Interviewer: The target is a bacterial protein containing a PadR transcription regulator N-terminal domain, and the binder is a 74-residue minibinder.

Target sequence: MEHQELLSGFIRPHVLHHAAEGNLYGNWMIEELAHHGYRISPGTLYPMLHAMERKGYLTSRVERAGRSQRRIYRATPYGMEALTMAREKIRELFHEVAPEDRGA

Starting binder: MSVEELIRRLRRLVEEARRNPPGRPEALREFREVLREALRVLAEAKPSMEESAYWFPALQLYSLYEEAKELARQ

Co-folded model of the target and the binder:
Amino acid sequence: MEHQELLSGFIRPHVLHHAAEGNLYGNWMIEELAHHGYRISPGTLYPMLHAMERKGYLTSRVERAGRSQRRIYRATPYGMEALTMAREKIRELFHEVAPEDRGA
Amino acid sequence: MSVEELIRRLRRLVEEARRNPPGRPEALREFREVLREALRVLAEAKPSMEESAYWFPALQLYSLYEEAKELARQ
């Protein structure tokens, strides 16, 4: 299985990373990305989350909070495997560009 | 210099390279040097970082590197 579109930018891997921690919902993700200087509209983010769920990286459920509802996303086992592979690819980048010369 | 400062500098170098074809080779050479430094700083900080704190700047560097590679092919 290929995860190349997961690495085509930083947003999807970052979403998956937080979904692995189990506390991801869309409003929070928009604010989190904004804290890092990346603006993404709800009209862009929510279709992305839906596509990630459809592809099996995420699962979601609706949680009731009094009079309102919110959707919470979590990484699936497939998503966790993809995140591990993404980290390996980035680690390979570090070795290619700035080889480790401090031992171990 | 912090990884965040190095990332901002890398982003500006990519923008310069994109908008200035005659100066692109020099901008990309500087990009490569700054990228190497950013990766070293991040790697040195990694043992004392939470995984999420390492992951975000690592992804930013990866994305910038891919942009630079695309520009180098033009």

Where do they meet?

Designer: On a mostly helical target surface, with hydrophobic F10, P13, I90, L93, F94 and V97 alongside H14, H17, H36 and Y38. The binder mainly uses its second and third helices. None of these binders has been made or assayed, so every structure and outcome is a prediction.

Interviewer: How does the first candidate, R40M with A58E, fare?

Designer: It ranks lower than the parent sequence, meaning the best design so far. Binder R40 in helix 2 grazes target A98, and A58 in helix 3 grazes target I90 and F94. The candidate cannot be placed reliably. A charge beside those hydrophobic residues may be costly, but neither edit is isolated, and both are dropped.

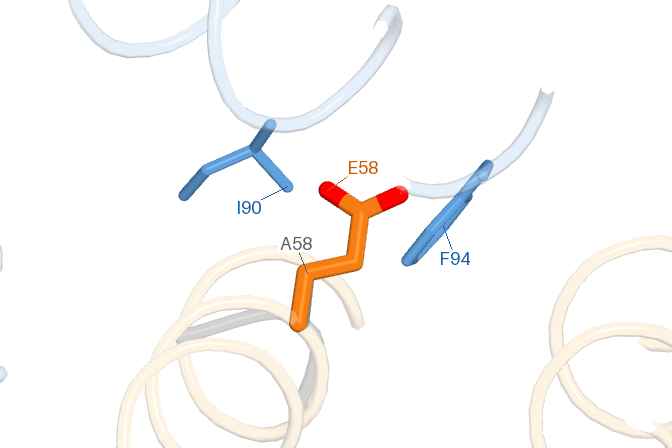
A58E is overlaid on the parent's pose near target I90 and F94, with the old side chain gray, the new one orange and target residues blue. In every panel, a dashed line is a polar contact in that particular model; the description keeps to bonds found in a majority of the models.

Interviewer: What about W55F in helix 3?

Designer: It is predicted to be advantageous and is kept. Tryptophan lies against target P13, H17, L83, R87 and I90. Phenylalanine retains all but P13, while binder Y62 loses target I90. The smaller ring may fit more comfortably, though the contacts alone don't explain the gain.

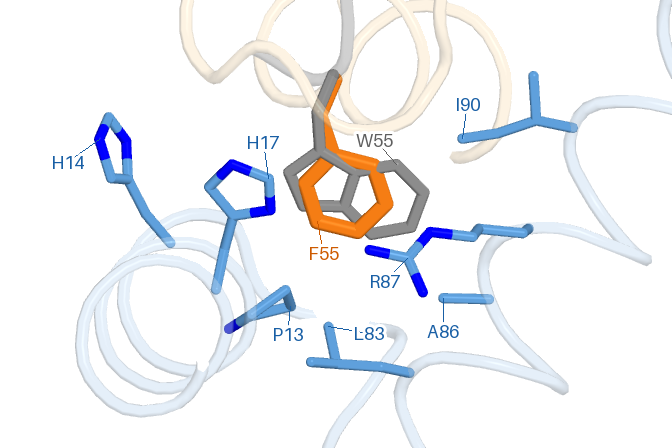
W55F is shown among target P13, H17, L83, R87 and I90.

Interviewer: And E51L, in the loop before that helix?

Designer: By the model, it is much less likely to bind, so glutamate stays. E51 only brushes target H17, and the candidate has no dependable bound arrangement. The loop may prefer a polar residue here, but so light a contact explains little.

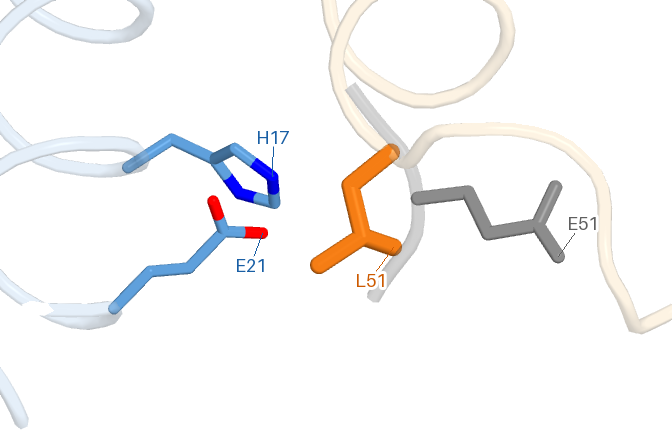
E51L is overlaid on the parent's pose beside target H17 and E21.

Interviewer: What does L59D do in helix 3?

Designer: It is expected to hurt badly and is discarded. Leucine rests against target P13 and I90, whereas with aspartate the binder's placement is uncertain. Burying a carboxylate on that nonpolar surface probably strips away water without offering a polar partner.

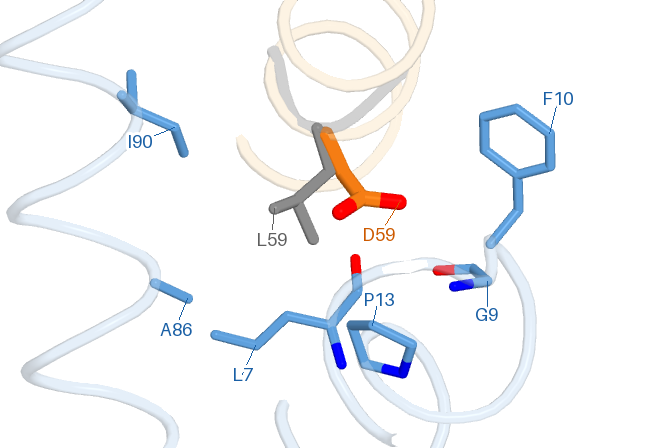
L59D is overlaid on the parent's pose near target F10, P13 and I90.

Interviewer: How about L6Y with R40Y?

Designer: The pair ranks higher and is carried forward. Position 6, in helix 1, has no consistent target contact either way. Y40 meets target A98, where arginine had no stable partner. Binder L59 gains target F10 and H14, R36 trades its backbone hydrogen bond with target V97 for packing, and Q60 loses a hydrogen bond to target Y38. Neither edit can take the credit alone.

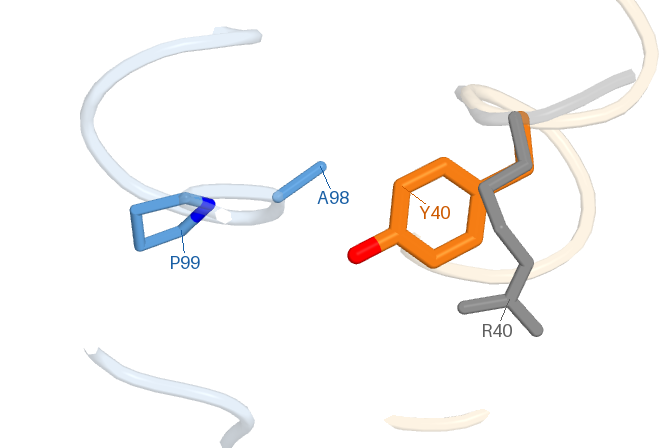
R40Y is shown beside target A98 and P99.

Interviewer: What happens with L59M?

Designer: Predicted affinity is higher, and methionine joins the parent sequence. It keeps leucine's contacts with target F10, P13 and I90 but gives up H14, while binder F55 gains target P13. A flexible, nonpolar chain may follow this surface better than branched leucine.

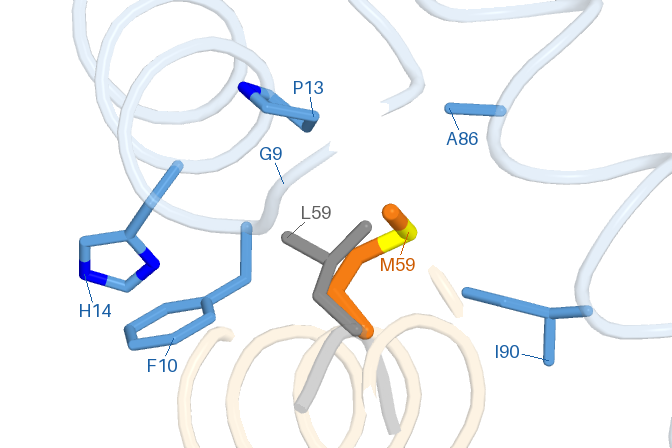
L59M is shown with target F10, P13, H14 and I90.

Interviewer: And F56Y, also in helix 3?

Designer: It is predicted to be very damaging, so phenylalanine remains. F56 nestles among target F10, H14, L33, H36 and Y38. Tyrosine loses L33 and H36, and binder M59 loses target F10. The added hydroxyl may keep the ring from seating properly.

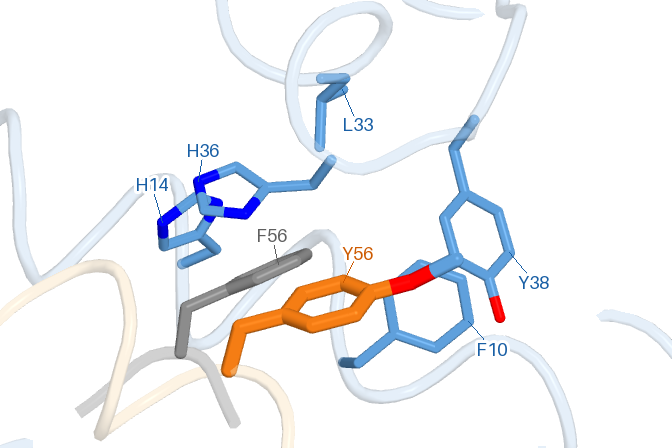
F56Y is shown among target F10, H14, L33, H36 and Y38.

Interviewer: What about R11K in helix 1?

Designer: It is predicted to be tolerated, ranking about the same, and is not adopted. Both positively charged side chains only skim target Y38, so the interface changes little.

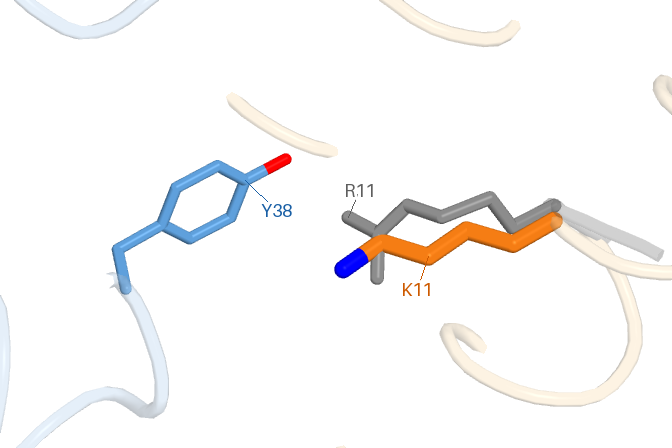
R11K is shown beside target Y38.

Interviewer: How does E44R in helix 2 fare?

Designer: It is expected to help and is retained. Neither side chain makes lasting contact with the target, so the contacts don't explain why this charge reversal is favored.

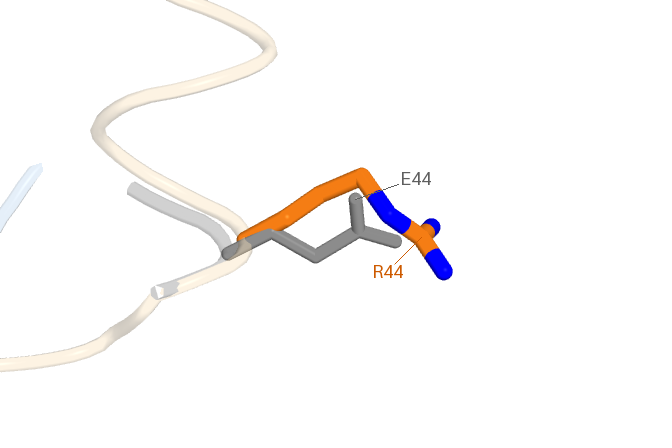
E44R is shown with no target residue close enough to draw.

Interviewer: And L35Y with A43V, in the same helix?

Designer: That candidate ranks far lower and is set aside. Binder L35 sits against target V97, and A43 against target F94. After the edits, no trustworthy pose emerges. Both add bulk and could crowd this hydrophobic patch, but their effects can't be separated.

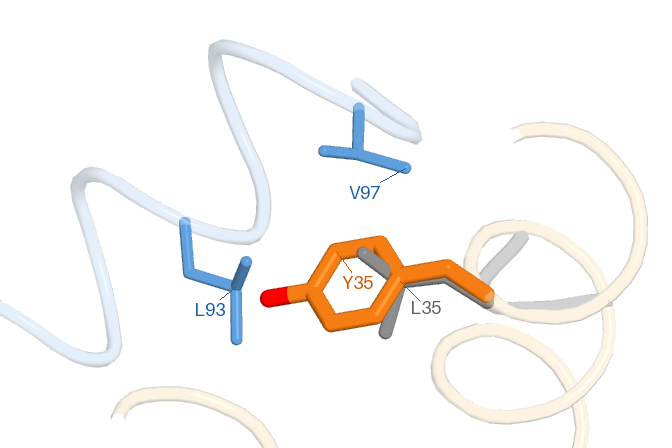
L35Y is overlaid on the parent's pose near target L93 and V97.

Interviewer: What comes of Y40R with E50R?

Designer: This candidate is more likely to bind, by the model, and becomes the parent sequence. Y40 only brushes target D101, while the restored arginine forms a salt bridge with it. In the loop, R50 keeps glutamate's faint contacts with target H17 and E21 but not R87. Binder P47 gains target G103 and S52 hydrogen-bonds to target H18, though K69 loses its salt bridge with target E96. Better charge matching is plausible, but either edit could be responsible.

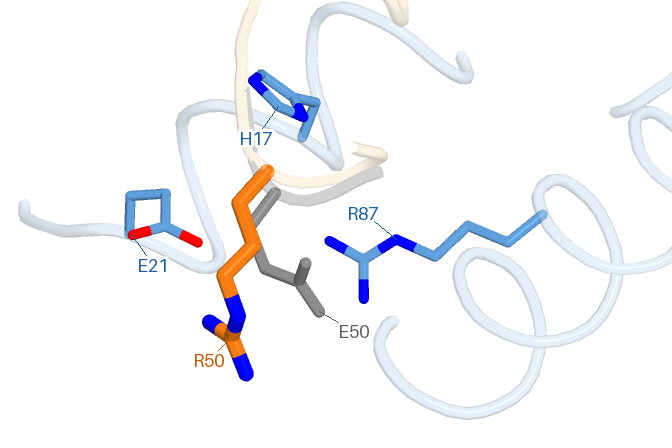
E50R is shown with target H17, E21 and R87.

Interviewer: What does F56D do?

Designer: Predicted affinity is lower, and the edit is dropped. Aspartate hydrogen-bonds to target H14 and H36, but loses L33 and Y38 and sits near negatively charged E32. Binder S52 also loses its bond to target H18. The new hydrogen bonds apparently cannot offset repulsion and lost packing.

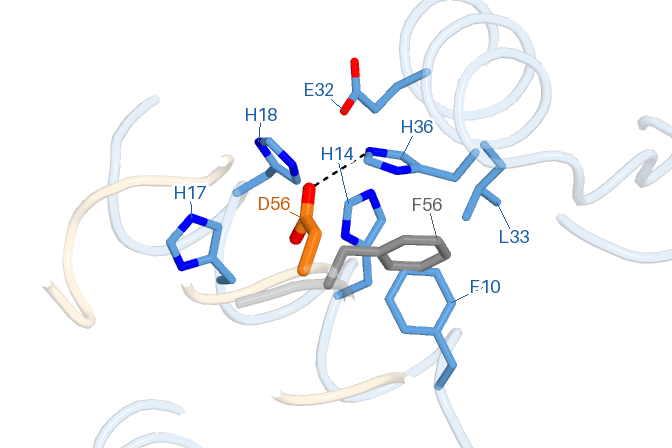
F56D is shown near target F10, H14, E32 and H36.

Interviewer: How about R36F with F56W?

Designer: Together they are expected to hurt, and neither is kept. Binder F36 lies against target V97 and A98 but lacks arginine's hydrogen bond to the V97 backbone. W56 keeps phenylalanine's partners and adds target I11, and binder L42 gains target F94. However, binder R40 loses its packing with target D101, and P47 leaves target G103 and A104. Extra local contact may come at the expense of fit elsewhere.

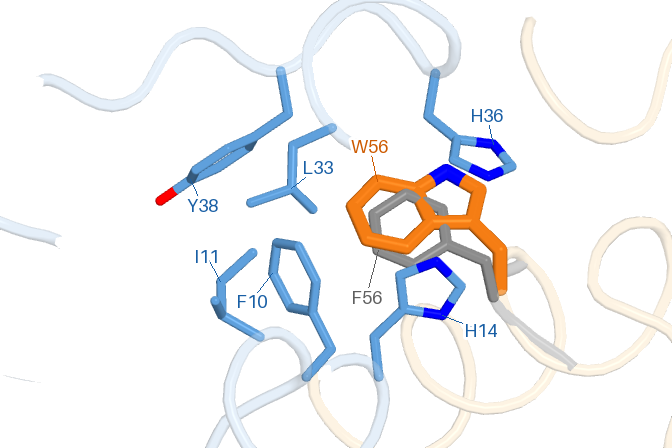
F56W is shown among target F10, I11, H14, L33, H36 and Y38.

Interviewer: And M59L?

Designer: It ranks much lower, so methionine stays. M59 here reaches target F10, P13, A86 and I90, while leucine reaches only P13 and I90. Binder S52, F55 and F56 also lose target H18, P13 and L33, respectively. That suggests methionine helps seat this whole stretch of helix.

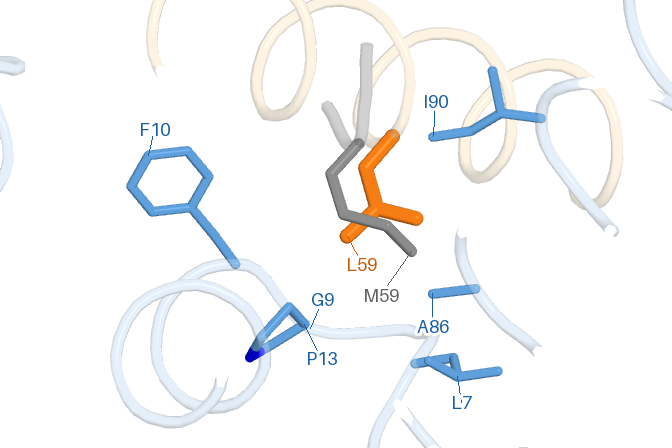
M59L is shown with target F10, P13, A86 and I90.

Interviewer: What about R50N with F56Y?

Designer: Predicted affinity is far lower, and both are discarded. N50 loses arginine's light contacts. Y56 hydrogen-bonds to target H18 but leaves F10, L33 and Y38. Binder E51 gains target H17 and a salt bridge with R87, and F55 gains target H14, while binder P47 and M49 lose contacts. This agrees with F56Y alone, though the share of R50N is unknown.

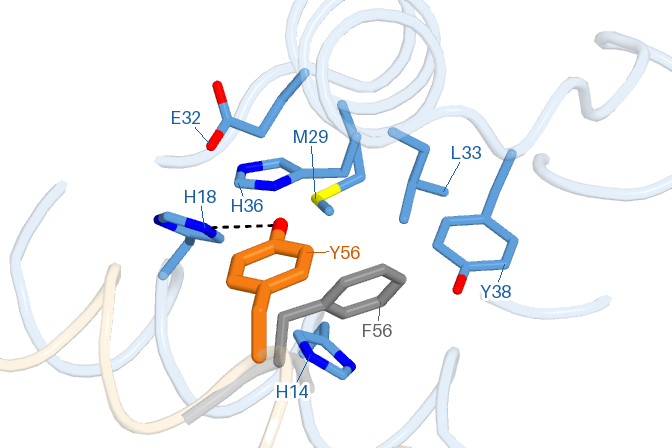
F56Y is shown near target H14, H18, L33, H36 and Y38.

Interviewer: How do Y62F and S63E fare together in helix 3?

Designer: They are predicted to be strongly damaging and are not kept. Position 62 still meets target K89, and E63 adds target F10 to serine's contact with G9. Binder Y54 gains target F94, but the R40 salt bridge and the P47 contacts disappear. A charge beside F10 or the missing tyrosine hydroxyl might shift the binder.

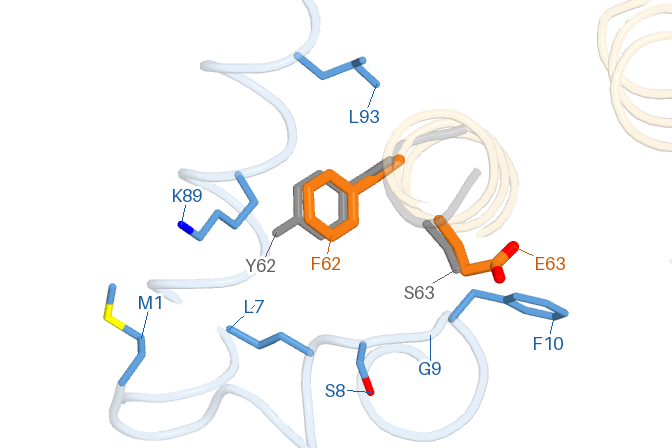
S63E and Y62F are shown with target G9, F10, K89 and L93.

Interviewer: And R50D?

Designer: It is less likely to bind, by the model, so arginine remains. Aspartate replaces glancing contacts with target H17 and E21 with a salt bridge to R87, while binder S52 loses its bond to target H18. The new pairing may pull the loop out of position.

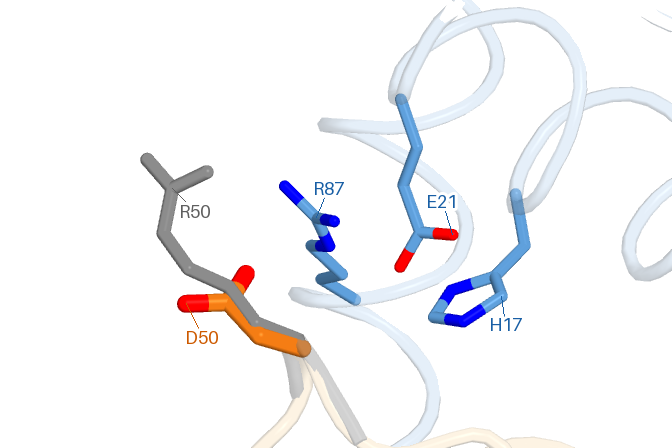
R50D is shown with target H17, E21 and R87.

Interviewer: Which design is best overall?

Designer: The one carrying L6Y, E44R, E50R, W55F and L59M, with position 40 back to arginine. It ranks far higher than the start, and its interface is predicted with confidence.

Final binder: MSVEEYIRRLRRLVEEARRNPPGRPEALREFREVLREALRVLARAKPSMRESAYFFPAMQLYSLYEEAKELARQ

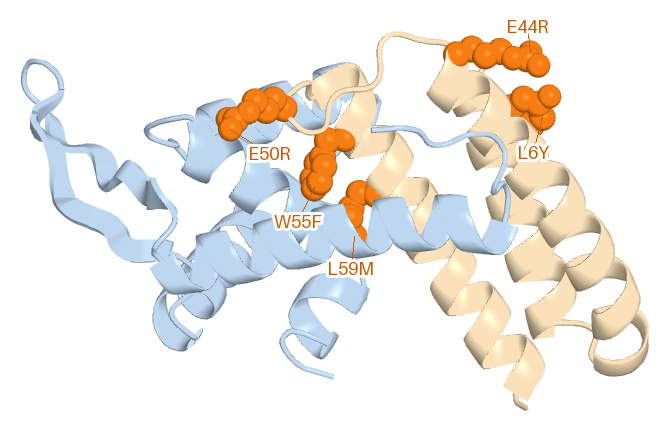
The final complex is shown with the target pale blue, the binder pale orange and side chains that differ from the start as orange spheres.

Interviewer: So what does this target want from a binder?

Designer: The predictions favor a closely fitted hydrophobic face on helix 3. That means phenylalanine at 55 against target P13, H17, L83 and I90, phenylalanine at 56 among target F10, H14, L33, H36 and Y38, and methionine at 59 spanning target F10 and I90. On helix 2, nonpolar L35, L39 and A43 cover the target's F94 and V97 patch. Around these, the favored design has R36 bonding to the target's V97 backbone, R40 pairing with target D101, S52 bonding to target H18, and arginine rather than aspartate at 50.

The predictions disfavor aspartate at 56 or 59, tyrosine at 56, and leucine at 51 or in place of M59. Added bulk at 35 and 43 and glutamate at 58 or 63 are suspect, though seen only in paired edits. A new hydrogen bond or salt bridge is not enough for a predicted gain, so weigh it against the contacts it displaces.